Substitutions in an antibody Fv against a bacterial DUF2508 protein

The target was a bacterial DUF2508 domain-containing protein, with this sequence: MERLEAFEKMLNDIRQQAEYEKKEMAKLAAAGKDKTATYRQYQANRVIYTKLLNKYREYGLLDE

The starting Fv, numbered sequentially along each chain, was: VH: EVQLQQSGVELVRAGSSVKMSCKASGYTFRSVYINWVKQRPGQGLEWIGYNNLVTGYAAYNEKFKGKTTLTVDKSSSTAYMQLRSLTSEDSAVYFCARRDLGFTTWQFSYWGQGTTLTVSS VL: DIQMTQIPSSLSASLGDRVSISCRASQDIRYYLNWYQQKPDGTIKLLIYFADDLNSGVPSRFSGSGSGTDYSLTISNLEQEDIATYFCQQSLSYPYTFGGGTKLEIK

The two are predicted to dock like this:
């Protein structure tokens, strides 16, 4: 794997995991399972993803 | 807007090689991954691989590694696909398509018009 | 490789109808499923990405749904311009793979 592709894959994996967990949270909420340990772990993970993505944004690495 | 302009129709003999092009234009300098897709007549789509237009890096579907070579001309933002040892099974329309750096789901947002290859015996 | 099974292979419907196209993956693809439209002139465009996200400029009568291994594309209020072949594609892992296509005709 090329170095640039590896860095882009790392960023992409963070974004994809955040989007995946967002969809899973919506499913859990629709099933009335928004007070479960799994749901709360996803909520905590969203804070981590937000901080990481903000760091990428500071360096102009998000194409927004 | 992104435009991908592909080279024209190719009619070639079995056993020979062919090289086709995909030129990126517009605001595509951030759209560095040019993917190639094969469509045989009346058939579905097969992913071949991609080039990075900036670095020239190529990645391949294992099925096509022995058949294809993907290269770039960085100065003209043009990707090339060479097919070798042509057979009738290589007769198809070949598309290029790009993935933007800003997308995280790795979809093909923009497609070229396709290059039709006909291999004669 | 992840195999994508798309049904039906062809479909005939009337203007104004609601139609659905099914796409099944050989393993969980975690919403990494895209839908493409190929017009009769051969041009291809992206309709839906990440299972249910509508691409910019695509009419809202197109929608996607599904999870795990089972996904679908729904076209409501069918219009003449919807005559095309539709393909699903998984983008979870290399090699990217496509469904066999669904040719839609308006009778």
């Amino acid at each position: 794997m090329e170095r640039l592709e590896a860095f882009e894959k790392m960023l992409n994996d963070i974004r994809q995991q955040a989007e995946y967990e967002k969809k899973e949270m919506a499913k859990l909420a629709a099933a009335g399972k928004d007070k479960t340990a799994t749901y709360r772990q996803y909520q905590a993970n969203r804070v981590i993803y937000t901080k990481l993505l903000n760091k990428y944004r500071e360096y102009g690495l998000l194409d927004e | 807007e992104v435009q991908l302009q592909q080279s024209g129709v190719e009619l070639v003999r079995a056993g020979s090689s062919v090289k086709m092009s995909c030129k990126a234009s517009g605001y595509t300098f951030r759209s560095v991954y040019i993917n190639w897709v094969k469509q045989r007549p009346g058939q579905g789509l097969e992913w071949i691989g991609y080039n990075n237009l900036v670095t020239g890096y190529a990645a391949y579907n294992e099925k096509f590694k022995g058949k294809t070579t993907l290269t770039v001309d960085k100065s003209s933002s043009t990707a090339y696909m060479q097919l070798r040892s042509l057979t009738s099974e290589d007769s198809a329309v070949y598309f290029c398509a790009r993935r933007d750096l800003g997308f995280t789901t790795w979809q093909f947002s923009y497609w070229g018009q396709g290059t039709t290859l006909t291999v004669s015996s | 490789d992840i195999q994508m099974t798309q049904i039906p292979s062809s479909l005939s419907a009337s203007l104004g109808d609601r139609v659905s196209i099914s796409c099944r993956a050989s393993q969980d693809i975690r919403y990494y499923l895209n839908w493409y439209q190929q017009k009769p002139d051969g041009t291809i465009k992206l309709l839906i990405y990440f299972a249910d996200d509508l691409n910019s400029g695509v009419p809202s009568r197109f929608s996607g749904s599904g999870s795990g291994t089972d996904y679908s594309l729904t076209i409501s209020n069918l219009e003449q311009e919807d005559i095309a072949t539709y393909f699903c594609q998984q983008s979870l892992s290399y090699p990217y793979t496509f469904g066999g296509g669904t040719k839609l005709e308006i009778k």

Every structure and effect described here came from computational prediction, and none was measured.

We began with heavy Y57S/W106R. Y57 rested against target E2 and E5, and W106 against target N12, with a hydrogen bond. The pair was predicted to leave binding about the same and was not kept. S57 only grazed E5, R106 bonded to target Q16 instead, and heavy Y33 lost its bond to target E8. Gains and losses may have cancelled.

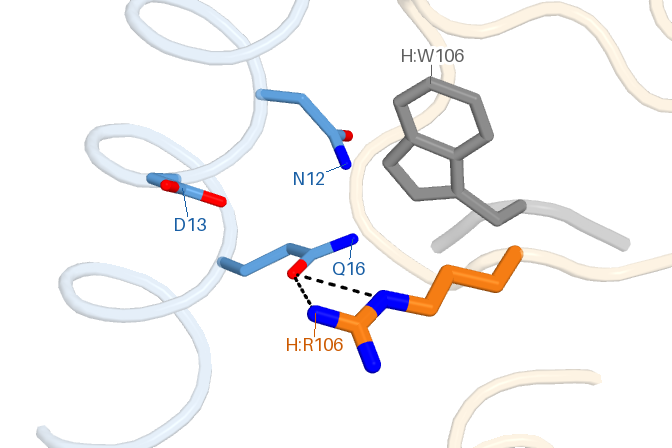
Heavy W106R near target N12, D13 and Q16, with the old side chain gray, the new one orange and target residues blue. Dashes in these pictures mark polar contacts in a single prediction; the discussion ignores those that don't recur across predictions.

Step two was heavy T104S/light Y32N. Both old residues hydrogen-bonded to target Q16, T104 through its backbone. In the model, the pair strongly favored complex formation, and it became the working design. N32 held on to Q16, S104 lay lightly against target R15, and heavy N52 gained a bond to target E5. Smaller side chains may have let the loops settle better, though neither substitution can take the credit alone.

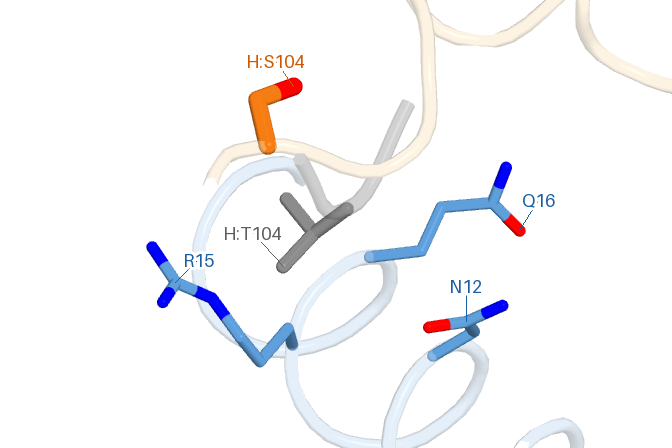
Heavy T104S beside target N12, R15 and Q16.

Next came heavy Y57S/L101V, replacing the tyrosine by target E2 and E5 and a leucine lying against target E8. This variant was predicted to engage the target more strongly and was carried forward. S57 now hydrogen-bonded to E5, V101 brushed target N12 and D63, and heavy S31 gained a backbone bond to E8. Less bulk probably let polar groups approach these glutamates, although Y57S had brought no net gain with its earlier partner.

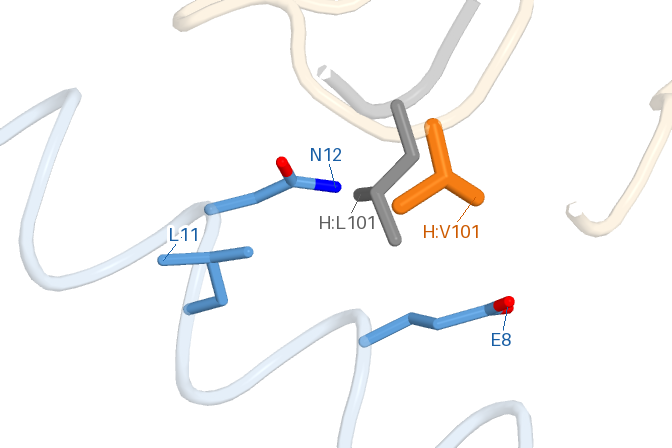
Heavy L101V with target E8, L11 and N12.

Step four tried heavy S57H/V101L/light R30E. S57 bonded to target E5, V101 skimmed target N12 and D63, and light R30 bonded to target Q17 while lying against Y20. The trio was predicted to reduce affinity sharply. The complex could not be modelled reliably, so contacts offered no explanation. Both the restored bulk and the charge reversal were plausible causes.

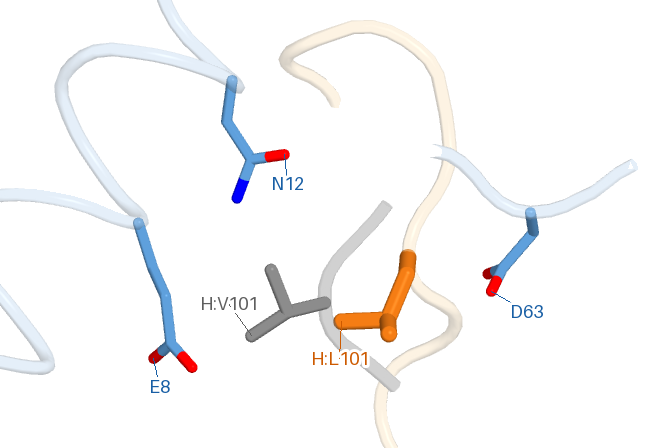
Heavy V101L overlaid on the working design's pose, with target E8, N12 and D63.

In heavy G102I/Q107E, the glycine had a backbone bond to target R15 and the glutamine had no lasting contact. The expected result was no real change in binding, so the working design stood. I102 kept the backbone bond and nestled against target E8, L11 and L62, while E107 stayed out of contact. There was evidently room at 102, but filling it brought no net benefit in this pair.

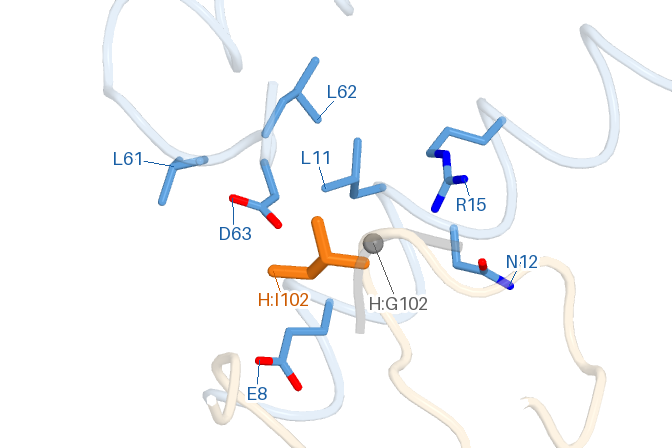
Heavy G102I among target E8, L11, N12, R15 and L61 to D63.

Step six was heavy F103Y/S104H/light R30G. F103 grazed target R15, S104 lay against it, and light R30 held target Q17 and Y20. The modelled combination disfavored complex formation. Y103 remained peripheral and H104 reached target E19, but G30 lost the Q17 bond and hardly met Y20. Losing the arginine's long, hydrogen-bonding side chain was a likely cost.

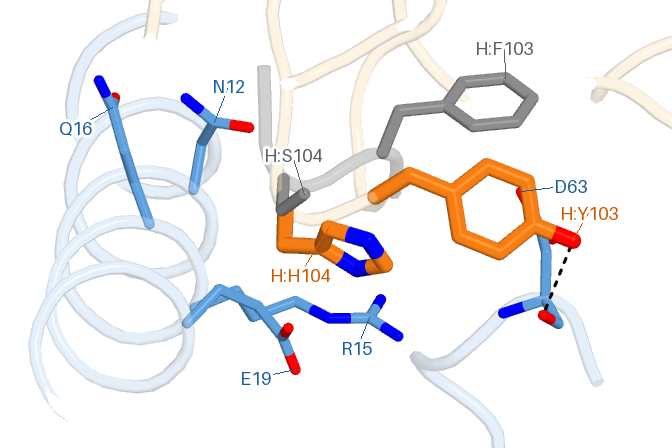
Heavy F103Y/S104H with target N12, R15, Q16, E19 and D63.

We then came to heavy S104R/light D52F. The serine sat against target R15, and the aspartate formed a salt bridge with target K23. The variant was predicted to bind much less strongly. R104 found no stable partner, and F52 leaned on K23 with no charge to offer it. The missing salt bridge probably mattered, and an arginine may also have been unwelcome near R15.

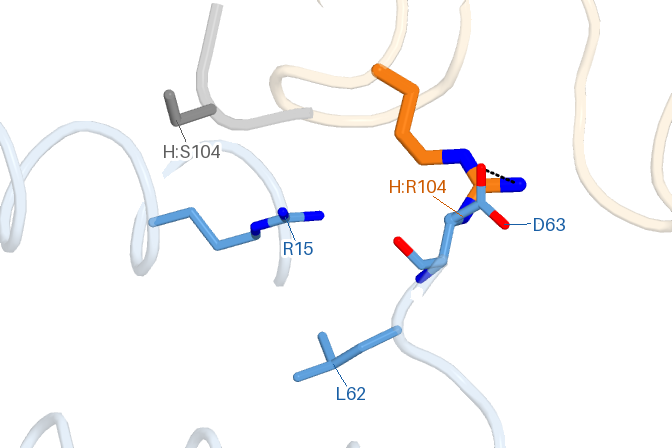
Heavy S104R with target R15, L62 and D63, the earlier binder overlaid on the new pose.

Step eight, heavy S31D/F103L, changed a serine bonded to target E8 through both backbone and side chain, and the phenylalanine at the edge of target R15. It was predicted to lower affinity. L103 touched R15 as lightly as before, while D31 lost steady contact with the target. Repulsion between the new carboxylate and E8 was a reasonable explanation.

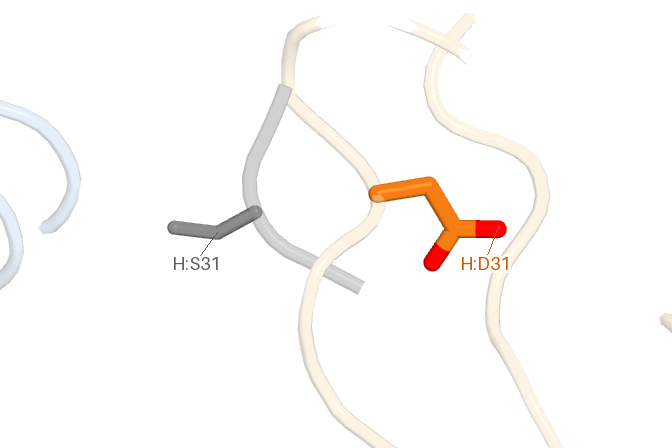
Heavy S31D, with the earlier binder overlaid on the new pose and no target residue close enough to draw.

Heavy N52F/light Y31S followed. N52 bonded to target E5, while Y31 lay across target Y20, K23 and E24 and bonded to E24. The prediction was a large loss of binding. The pose shifted, F52 only brushed target E8, S31 of the light chain lost contact, and heavy R30 gave up its salt bridge with target D63. Removing polar anchors at both ends of the interface probably unseated the Fv.

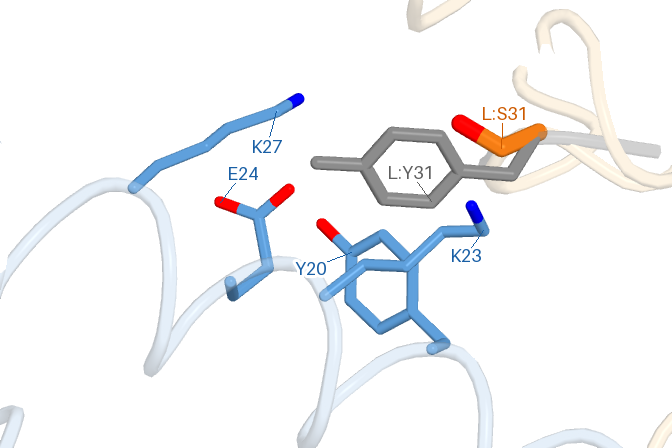
Light Y31S facing target Y20, K23, E24 and K27.

Step ten was heavy S31R/T55F. S31 bonded to target E8, and T55 touched target E2, L4 and E5, bonding to E5. The pair appeared to disfavor complex formation in the model. Yet R31 made salt bridges with target E8 and D63. F55 still lay against L4 and E5 but could not donate the hydrogen bond, and heavy N52 lost its own bond to E5. Those losses may have outweighed the new charge pairs.

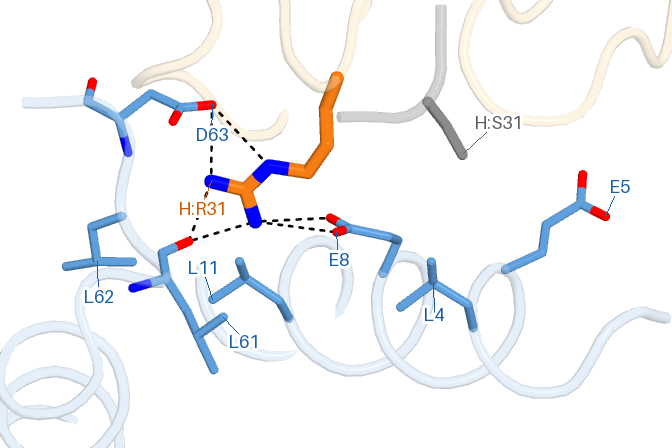
Heavy S31R with nearby target residues, including E5, E8, L61 and D63.

With heavy G102Y/light Y31H, the residues replaced were the glycine bonded to target R15 and the tyrosine spanning target Y20, K23 and E24. Predicted binding was far weaker, and no trustworthy pose emerged. Histidine may have been too short to do the tyrosine's job. Position 102 had accepted isoleucine, but a large ring there could also have contributed.

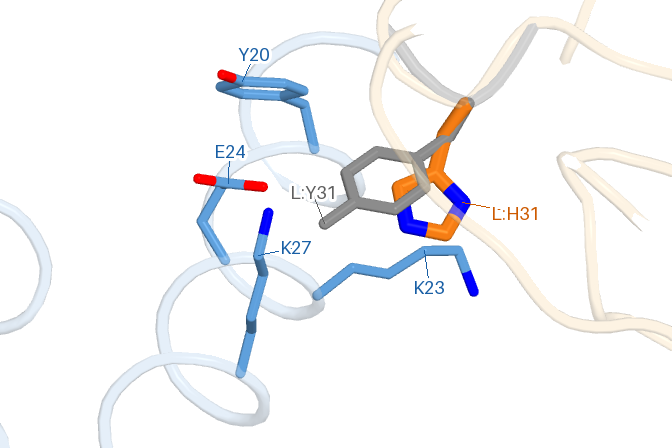
Light Y31H overlaid on the working design's pose, with target Y20, K23, E24 and K27.

Step twelve, light R30S/D52S, exchanged the arginine on target Q17 and Y20 and the aspartate paired with target K23. It was predicted to cut affinity severely, and the placement of the Fv was too uncertain to read contacts. Serine presumably supplied neither the arginine's reach nor the aspartate's charge.

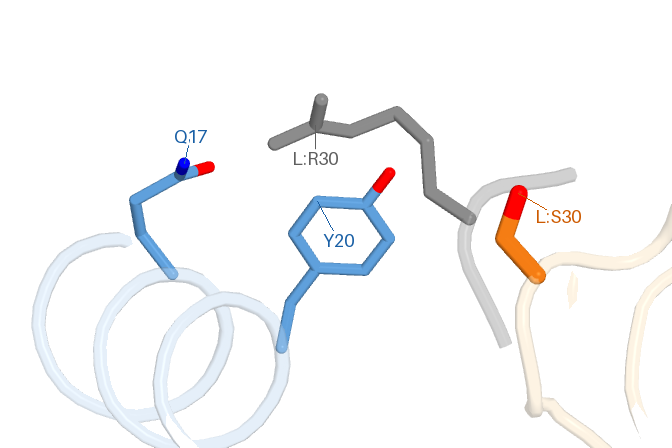
Light R30S beside target Q17 and Y20.

Then came heavy N52H/V54D/F103S. N52 bonded to target E5, while V54 and F103 only skirted target L4 and R15, respectively. The computed result was an improvement in binding, and this became the working design. H52 lay against E5 and bonded to target E8, while D54 stayed marginal. S103 made a backbone bond to R15, heavy G102 gained a bond between its backbone and that of target D63, and heavy W106 met R15. Shedding the phenyl ring may have let CDR-H3 draw closer, though the three substitutions were not tested separately.

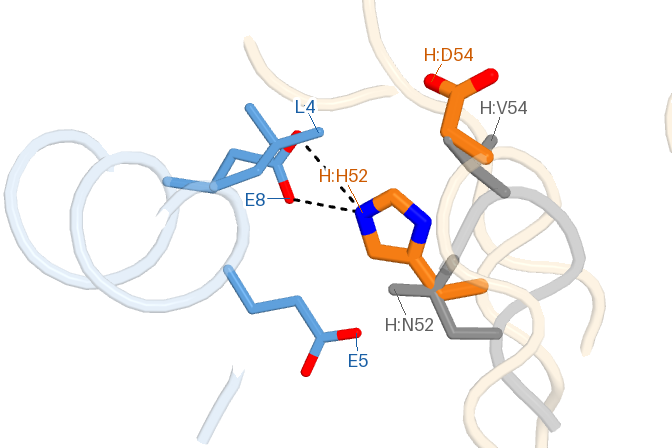
Heavy N52H/V54D with target L4, E5 and E8.

Step fourteen was heavy T55V/light F50W/D53K. T55 touched target E2 and L4 and bonded to E5. F50 lay along target Q16, E19 and K23, and D53 paired with K23 while sitting near the like-charged E19. The trio seemed to leave predicted complex formation about unchanged and was not adopted. The pose was different, however, with W50 on target Q17 and both V55 and K53 out of steady contact. The tie therefore said little about what the original pose would tolerate.

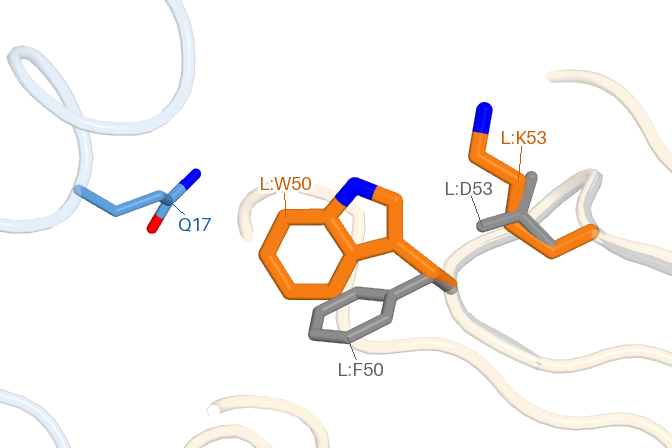
Light F50W/D53K with target Q17, the earlier binder overlaid on the new pose.

Light R30I/N32T replaced the arginine on target Q17 and Y20 and the asparagine bonded to target Q16. This variant was expected to engage the target far less strongly, and it gave no dependable structure. Isoleucine has no side-chain hydrogen-bonding group and threonine has less reach than asparagine, so both glutamines may have lost their partners.

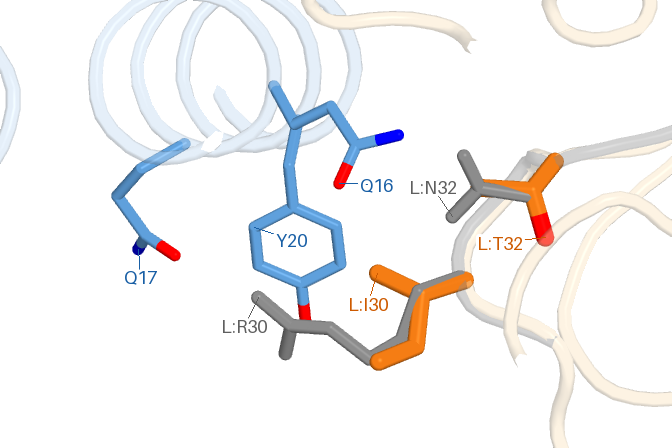
Light R30I/N32T overlaid on the working design's pose, with target Q16, Q17 and Y20.

Step sixteen was heavy R30T/G102S. This arginine formed a salt bridge with target D63, and the glycine had backbone bonds to target R15 and D63. The pair was predicted roughly to preserve affinity, and the working design stayed. T30 lost contact and the backbone bonds to R15 disappeared, but S102 touched target L62 and added a side-chain bond to D63. The serine may have compensated for the lost salt bridge.

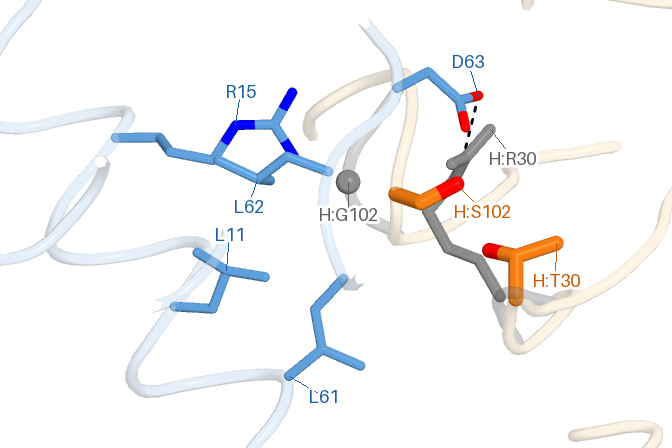
Heavy R30T/G102S with target L11, R15, L61, L62 and D63.

In light F50Y/D52G, the phenylalanine had lain along target Q16, E19 and K23, and the aspartate had paired with K23. The modelled result was a large loss of binding. Y50 kept E19 and K23 and bonded to the backbone of target Y20, but G52 scarcely reached K23. Heavy-chain bonds to target E8, R15 and D63 were lost as well. As with the other replacements of D52, the missing salt bridge was a likely cause.

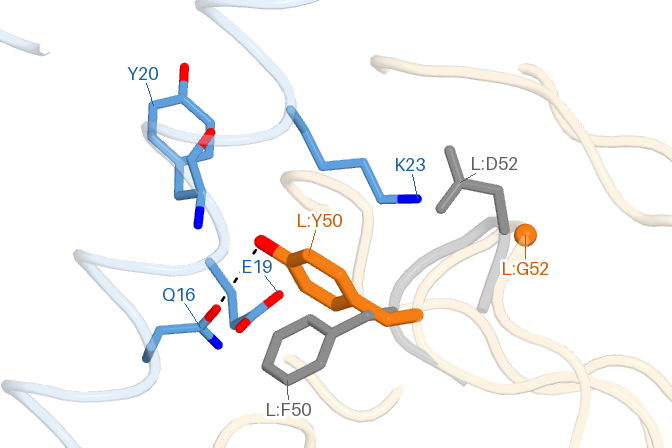
Light F50Y/D52G with target Q16, E19, Y20 and K23.

Step eighteen, heavy S57Y/light Y31Q, changed the serine bonded to target E5 and the tyrosine across target Y20, K23 and E24. In the prediction it strongly disfavored complex formation, leaving no reliable pose to inspect. Earlier designs had formed a complex with Y57, so suspicion fell more on glutamine, which lacks the tyrosine's broad aromatic face.

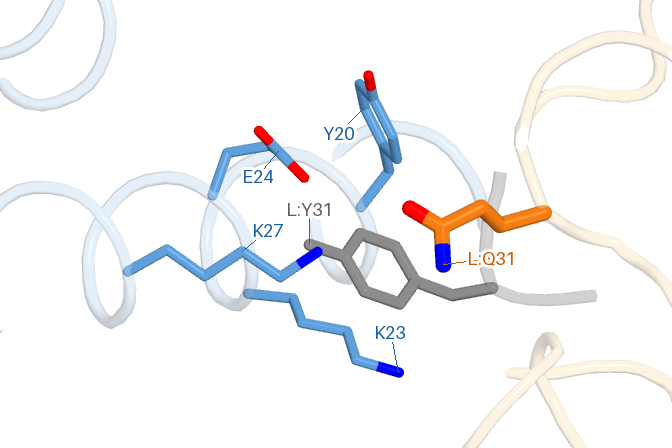
Light Y31Q near target Y20, K23, E24 and K27.

The best design was thus the one from step thirteen, carrying heavy N52H/V54D/Y57S/L101V/F103S/T104S and light Y32N. It had a confidently modelled interface and was predicted to bind far better than the start. Its sequence was: VH: EVQLQQSGVELVRAGSSVKMSCKASGYTFRSVYINWVKQRPGQGLEWIGYNHLDTGSAAYNEKFKGKTTLTVDKSSSTAYMQLRSLTSEDSAVYFCARRDVGSSTWQFSYWGQGTTLTVSS VL: DIQMTQIPSSLSASLGDRVSISCRASQDIRYNLNWYQQKPDGTIKLLIYFADDLNSGVPSRFSGSGSGTDYSLTISNLEQEDIATYFCQQSLSYPYTFGGGTKLEIK

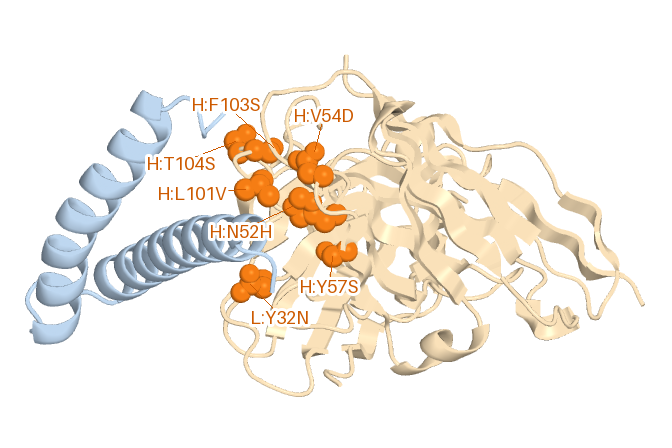
The final complex, with the target pale blue, the binder pale orange and side chains that differ from the start as orange spheres.

So what did this target want? Around its acidic E5 and E8, the predictions favored hydrogen-bond donors on the heavy chain: S31, Y33, H52, T55 and S57. Variants with a charge at heavy 31 or phenylalanine at 52 or 55 fared worse. In CDR-H3 they favored the compact V101, S103 and S104, with the loop's backbone bonding to target R15 and D63 and W106 lying against N12 and R15. Heavy 102 accepted isoleucine or serine without net gain, and the salt bridge from heavy R30 appeared replaceable.

On the light chain, the predictions favored a long donor, R30, for target Q17 and Y20, and an aromatic ring with a hydroxyl, Y31, for Y20, K23 and E24. They also favored a small amide, N32, for Q16, and a carboxylate, D52, for K23, with F50 lying alongside. Every variant that replaced light R30, Y31 or D52 lost predicted affinity, although always in company with other substitutions. The pattern favored keeping those three and avoiding added bulk at heavy 57, 103 and 104.